# Tuning a minibinder against a truncated hemoglobin

The target is a group 1 truncated hemoglobin from Verrucomicrobiae, a member of a family of compact heme-binding proteins. The binding site is a broad, mostly helical surface where nonpolar side chains mix with polar and charged ones.

Target sequence: MNRITLATLIGLASLVVTARAQETGELKCFYTGNPAKPGLNVEYEGVTYGFCSEANQKKFQEERAASLYQRIGGKGAINAAVDLFYKKVLADERVNHFFEDTNMKRQHAKQKEFLSHALGAPTPWTGKDMRKAHEHLDLREEDFNAIAENLVATLKELKVDDKLIEEVVAIVASTKKDVLNQ

Starting binder, a 65-residue design with two helices: QSRQRAFALFFAMQVYMVLGYIIVKRSRDDDDDDDDDDDFDDAFDAVTSFFLPKFKKLKKKFLSQ

In silico complex, binder last:
């Protein structure tokens, strides 16, 4: 039972080497887009990310560990939080008529993608950057106030400290003039 | 308390995403909605890009504490 042939061990090693070469040959570096170096990768939320240097691999791990995305709980927490907020908005008769669109699944996914990316997820945001687009914003004060009230209601349901709620609401309210006058 | 601050920032940012959706819905002609999904996404991206400086301001102010 202890006699394993050299041919068997050599054959198994060859299969492992071949599989590893194919697996790593498809990865590109997360930061540079250049071919990833074999063996330099990180799995994050079920996705394997490649790197062309050990410094970039360490940078990726440090950025994720420091991110708000990871602190809040990652993909699962983002999904639940977006759904919770929209549940309140869709129940609000002052604004819910705006959301009678059959594209709500697409819009939720788009907002989850943006918010995840903005908080430090390694996933892309595929929306266009059109910062110079000039458009008259048709937003009324009553819409702003309704959505801000749903923010407060959501934070209270989550048992967020009242002083923190006041701080966040004050920051959002400080931008009200800019949003309404655009 | 740091987790609560992260949630508070997240929902504040989500306010602007929801407001952006309302802005686009108010500005679009209902007669043409059914064949303009890509045009809706482009308009939403433009409004979202308008909010980017507000997101940066919000993050700075909130996380500096």

Every structure and outcome here is computed, with the modelled interface as the basis for judgment, and none is measured. Each trial mutates the template, meaning the best binder so far.

## Helix 2 and the N-terminus

The first trial is F44H, on helix 2, where the binder's Phe44 rests against the target's Lys110. Following F44H, the target is predicted to be bound about as well as by the template, which stays unchanged. Histidine keeps the contact, suggesting that either flat ring can lie along the lysine.

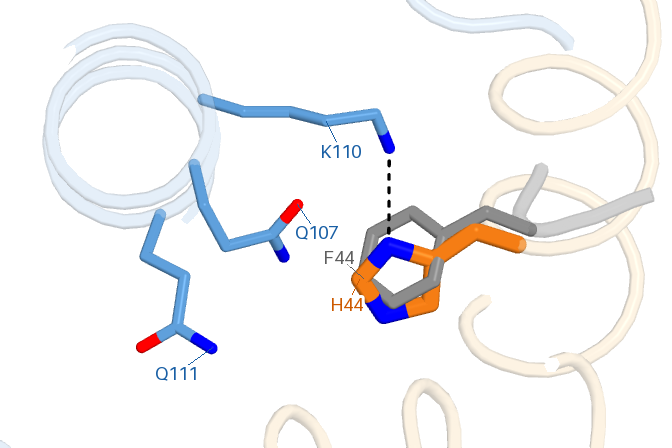
F44H near the target's Gln107, Lys110 and Gln111, with the old side chain gray, the new one orange and target residues blue. Each close-up shows one of several predicted models, with close polar atoms joined by dashes; the discussion ignores those that don't recur across predictions.

A46Q lengthens a helix 2 alanine that touches the target's Met130. Adding A46Q to the binder should make binding tighter, and the variant becomes the template. The glutamine only grazes the target's Met130 and Ala133, while contacts shift along helix 1, so its own contacts do not explain the gain.

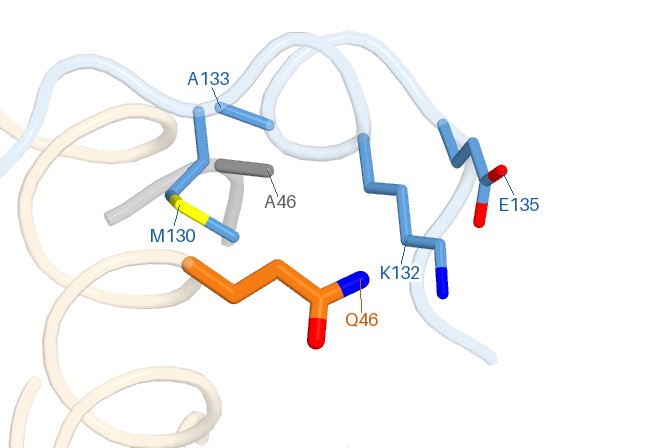
A46Q beside the target's Met130, Lys132, Ala133 and Glu135.

Q1S shortens the binder's first residue, which has no lasting contact with the target. For the Q1S variant, predicted affinity stays level, and the template stands. Serine finds no partner either, as might be expected at a loose chain end.

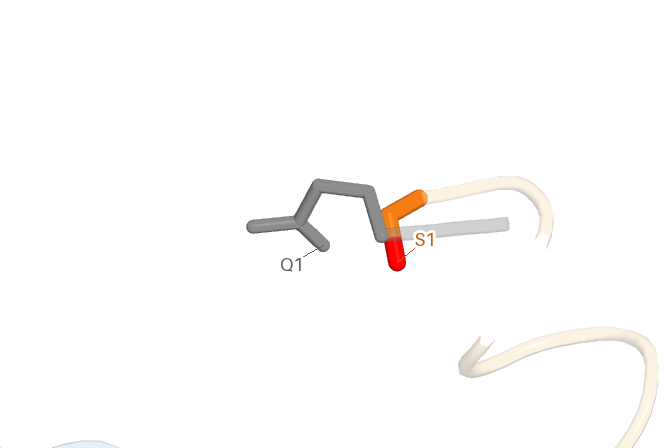
Q1S, with no target residue close enough to be drawn.

## Middle stretches of both helices

F10D puts an acid on helix 1, where Phe10 nestles among the target's Ile72, Ile78, Ala81, Leu115 and Leu119. Modelled binding deteriorates after F10D, and the mutation is dropped. Aspartate reaches only Ile72 and Leu119. The likely cost is stripping water from a charge in a greasy pocket that offers nothing to pair with it.

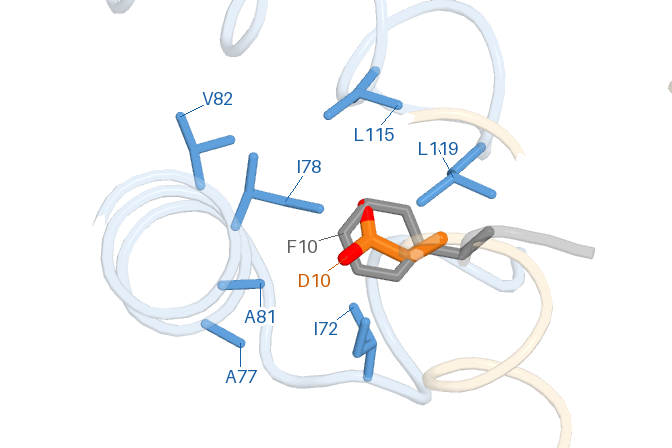
F10D among the target's Ile72, Ile78, Ala81, Leu115 and Leu119.

S49Y enlarges a helix 2 serine that touches the target's Met130 and hydrogen-bonds to the backbone of Lys128 and Met130. Per the model, binding after S49Y moves downward, so serine stays. Tyrosine leans on the target's Met130 and Arg131 but makes neither hydrogen bond. Its hydroxyl probably sits too far out to serve this loop.

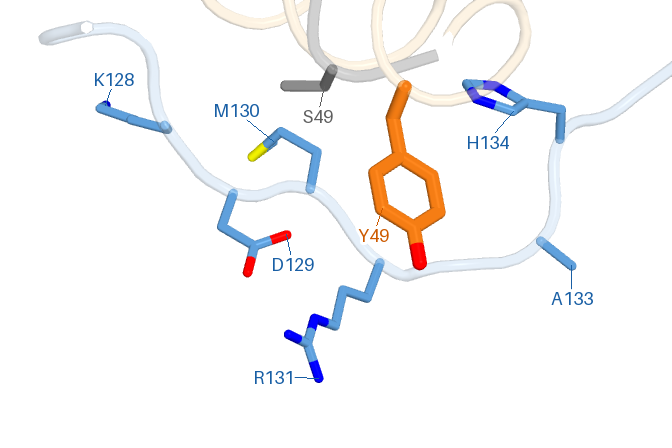
S49Y along the target's loop from Lys128 to His134.

Q14D/D42R changes both helices. The binder's Gln14 lies against the target's Val82, Phe85 and Leu115, and its Asp42 touches Met130. The pair is predicted to weaken binding greatly and is discarded. Asp14 hydrogen-bonds to the target's Gln111 but loses Val82, while Arg42 hardly reaches Met130. A buried charge at 14 or a positive charge near the target's Lys128 could be responsible; the trial cannot separate them.

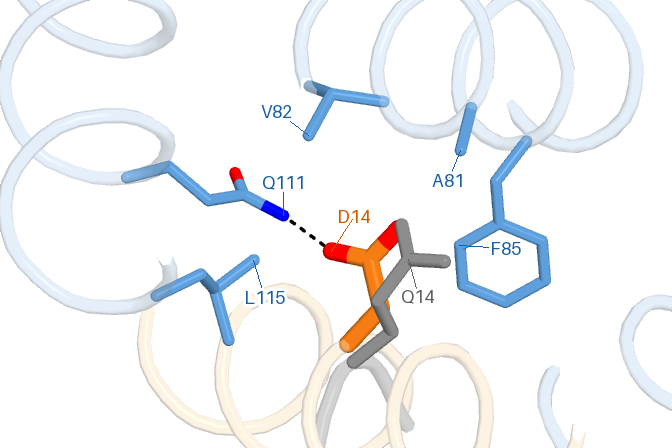
Q14D with the target's Val82, Phe85, Gln111 and Leu115.

K54I replaces a helix 2 lysine that touches the target's Val179 and hydrogen-bonds to Asn181. Following K54I, the target is expected to be bound better, and this variant becomes the template. Isoleucine merely brushes the target's Thr175 and Val179. An uncharged side chain may suit that patch, though such light contact leaves the cause uncertain.

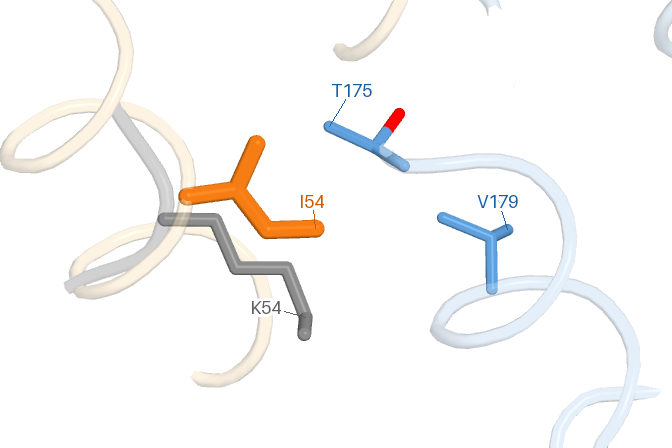
K54I near the target's Thr175 and Val179, with the old binder laid onto the new pose.

F11H swaps rings on helix 1, where Phe11 sits among the target's Ala81, Phe85, Thr154, Leu155 and Leu158. Adding F11H should make binding far weaker, so phenylalanine is retained. Histidine keeps only Ala81 and Leu155. A smaller, polar ring probably underfills the pocket and buries nitrogens that need hydrogen-bond partners.

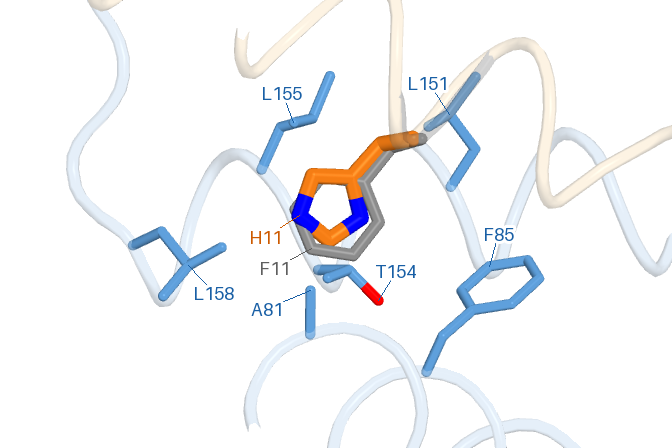
F11H among the target's Ala81, Phe85, Thr154, Leu155 and Leu158.

## Contacts from end to end

Q46N shortens the binder's Gln46, which in the current template touches the target's Met130 and His134, with a backbone hydrogen bond to the latter. For the Q46N variant, computed affinity stays about level, and glutamine remains. Asparagine keeps only Met130, so the His134 contact appears dispensable.

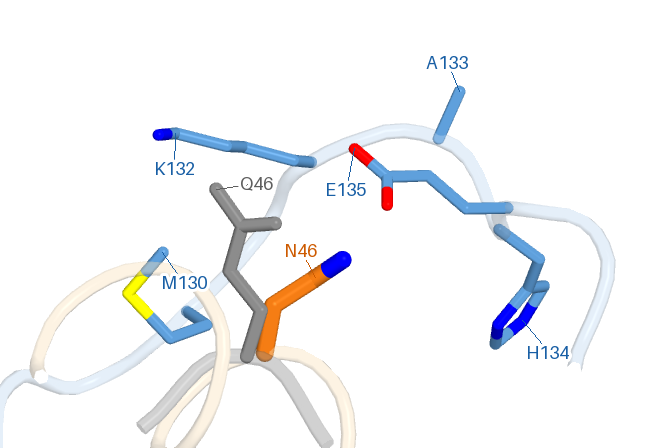
Q46N beside the target's Met130, Ala133, His134 and Glu135.

Q4I/F10V alters helix 1. The binder's Gln4 touches the target's Val160 and hydrogen-bonds to the backbone of Lys159 and Asp161, while Phe10 fills the pocket around Ile78 and Leu115. Predicted binding remains comparable, and neither mutation is kept. Ile4 skims the target's Leu164, Val10 touches only Ile78, and the binder's Met13 and Gln14 gain contacts that may compensate. Set beside F10D, this hints that position 10 tolerates shrinking better than charge, although valine is not tested alone.

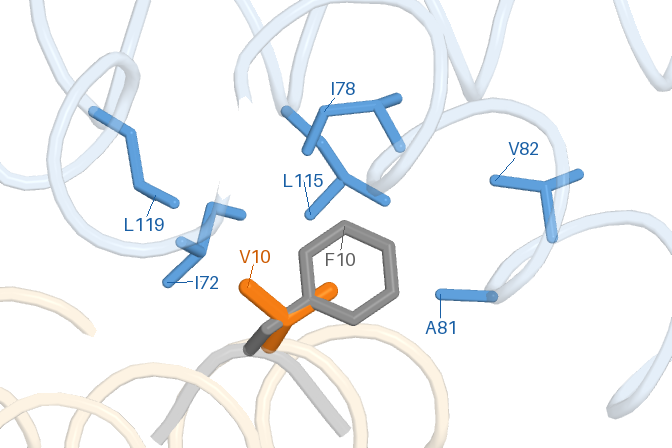
F10V among the target's Ile72, Ile78, Val82, Leu115 and Leu119.

D37E/F50Y makes conservative changes on helix 2. The binder's Asp37 forms a salt bridge with the target's Arg106, and Phe50 lies on Leu137 and Gln182. Per the model, binding moves neither up nor down, leaving the template as it is. Glu37 preserves the salt bridge, and Tyr50 adds a hydrogen bond to the target's Gln182, perhaps only replacing one made with water.

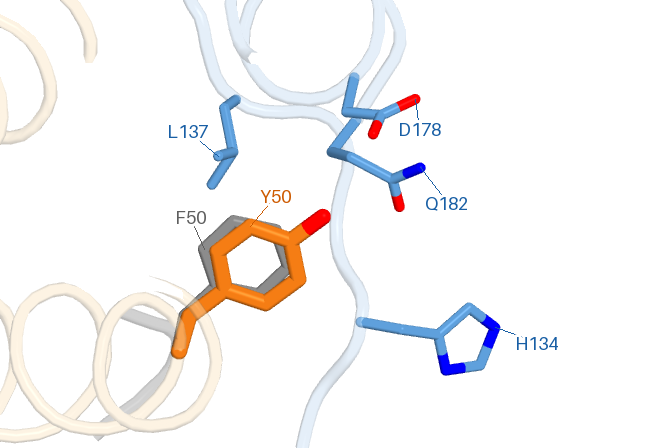
F50Y with the target's His134, Leu137, Asp178 and Gln182.

Q46E/L52F also sits on helix 2, where Gln46 meets the target's Met130 and His134, and Leu52 meets Phe114. The computed effect is to leave binding much as it is, and the pair is not adopted. Both new residues keep the same neighbors, with Glu46 hydrogen-bonding to the target's His134. That continuity may explain the tie.

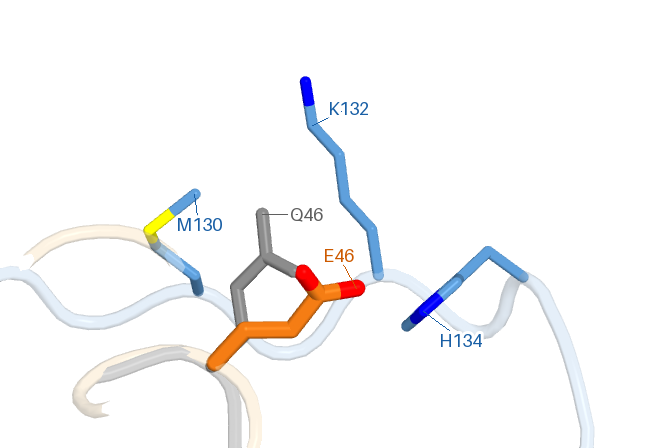
Q46E near the target's Met130, Lys132 and His134.

## The helix ends and their neighbors

R3Y changes an arginine at the start of helix 1 that only grazes the target's Arg71 and Ile72. Following R3Y, the target is predicted to be bound less well, so arginine stays. Tyrosine just brushes Arg71, and the binder's Ala6 and Phe10 lose touch with the target's Arg71 and Val82, respectively. The helix may shift, but the contacts give no clear cause.

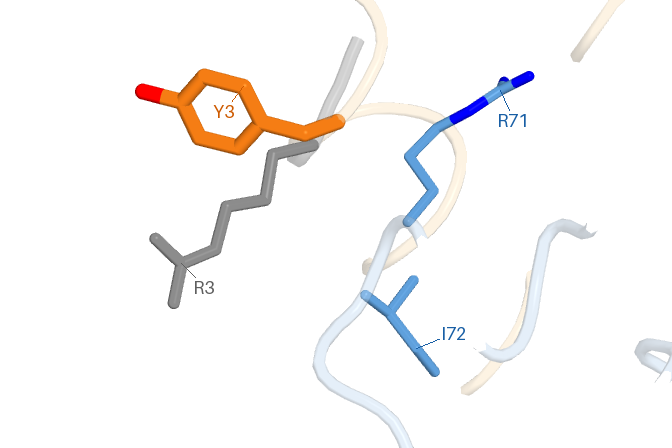
R3Y beside the target's Arg71 and Ile72.

I23L/K61Y involves the far end of each helix. The binder's Ile23 contacts the target's Leu137 and Leu139, and Lys61 lies on Ile171. Adding I23L/K61Y should make binding weaker, and both are set aside. Leu23 keeps its partners and adds the target's Asp138, while Tyr61 stays on Ile171. These contacts neither explain the loss nor single out a mutation.

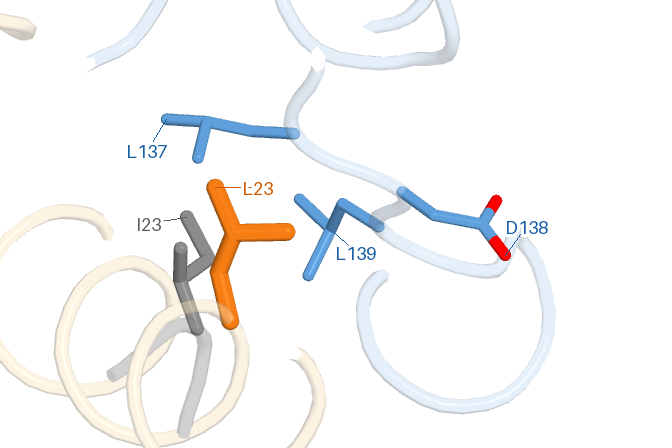
I23L against the target's Leu137, Asp138 and Leu139.

F44Q/F62V removes aromatic rings from helix 2. The binder's Phe44 now touches the target's Lys110 and Gln111, and Phe62 covers Leu164, Val168 and Ile171. For this variant, predicted affinity rises, and it becomes the template. Gln44 hydrogen-bonds to the target's Gln107, Val62 keeps only Val168, and the binder's Gln14 gains a hydrogen bond to the target's Gln111. An amide may suit the polar surroundings of 44, or less bulk at 62 may ease the fit; neither mutation can take the credit alone.

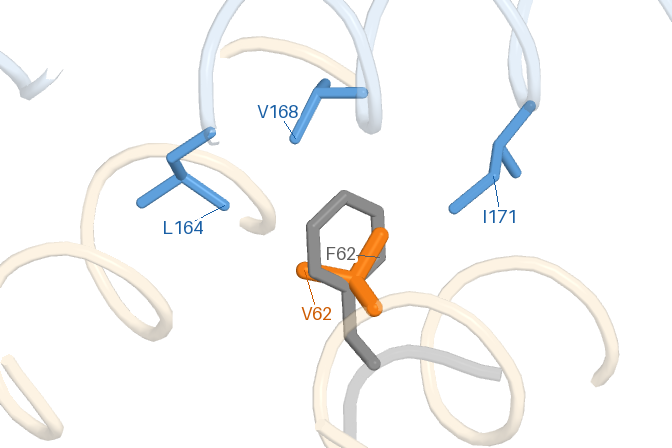
F62V beside the target's Leu164, Val168 and Ile171.

A43Y enlarges a helix 2 alanine with no lasting target contact. Modelled binding remains comparable, and alanine is kept. Tyrosine reaches the target's Glu135, but resting a ring on a charged loop residue seems to add little.

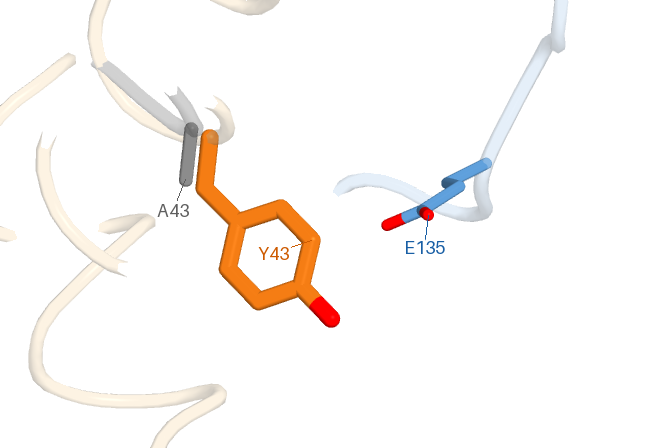
A43Y next to the target's Glu135.

Q14I returns to helix 1, where Gln14 touches the target's Val82, Phe85 and Leu115 and hydrogen-bonds to Gln111. Per the model, binding after Q14I moves sharply downward, and the mutation is rejected. Isoleucine keeps Phe85 and Leu115 but loses Val82 and the hydrogen bond. Aspartate also lost Val82, though it made that bond, so this spot may need glutamine's reach together with its neutral, polar tip.

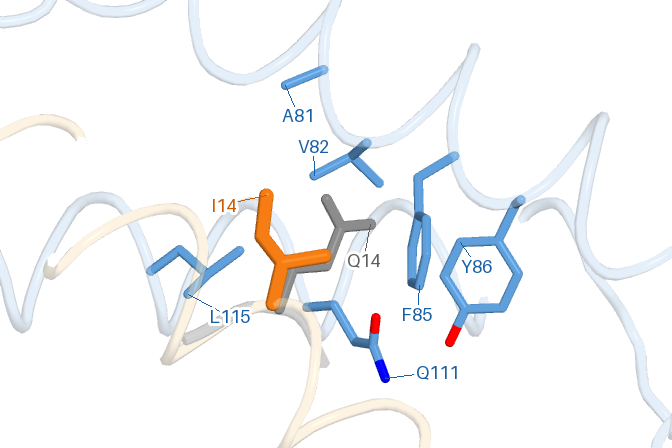
Q14I among the target's Val82, Phe85, Gln111 and Leu115.

## The interface as a whole

The best design carries F44Q/A46Q/K54I/F62V, all on helix 2. It is predicted to bind far better than the starting binder, with a confidently modelled interface.

Final sequence: QSRQRAFALFFAMQVYMVLGYIIVKRSRDDDDDDDDDDDFDDAQDQVTSFFLPIFKKLKKKVLSQ

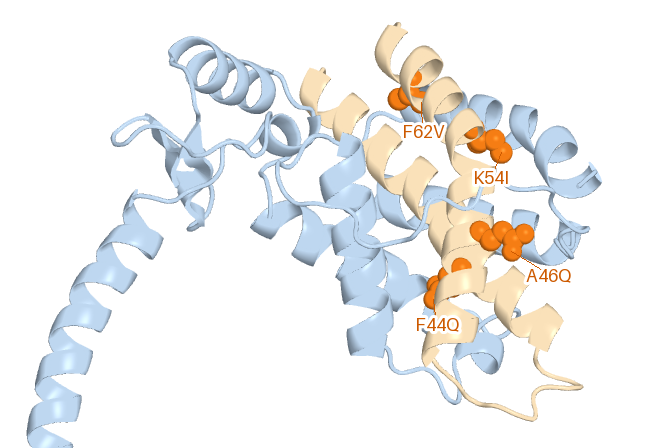
The final complex, with the target pale blue, the binder pale orange and the side chains that differ from the start as orange spheres.

The predictions favor a largely nonpolar helix 1, with phenylalanine at binder position 11, neutral glutamine at 14 and a nonpolar residue at 10. The binder's Val15, Met17, Val18, Leu19 and Ile22 extend this packing in the model, though they are untested. Arginine is preferred to tyrosine at 3, for unclear reasons.

On helix 2, they favor a small hydrogen-bonding residue at 49 for the target's loop backbone, isoleucine over lysine at 54, and a polar residue such as glutamine over alanine at 46. Gln44 and Val62 are favored as a pair. The binder's Asp41 and Asp42 complement the target's Arg106, Lys110 and Lys128.

The changes to avoid, by these predictions, are a charge at binder position 10, a polar ring at 11, a short branched side chain at 14, bulk at 49, and the pairs Q14D/D42R and I23L/K61Y.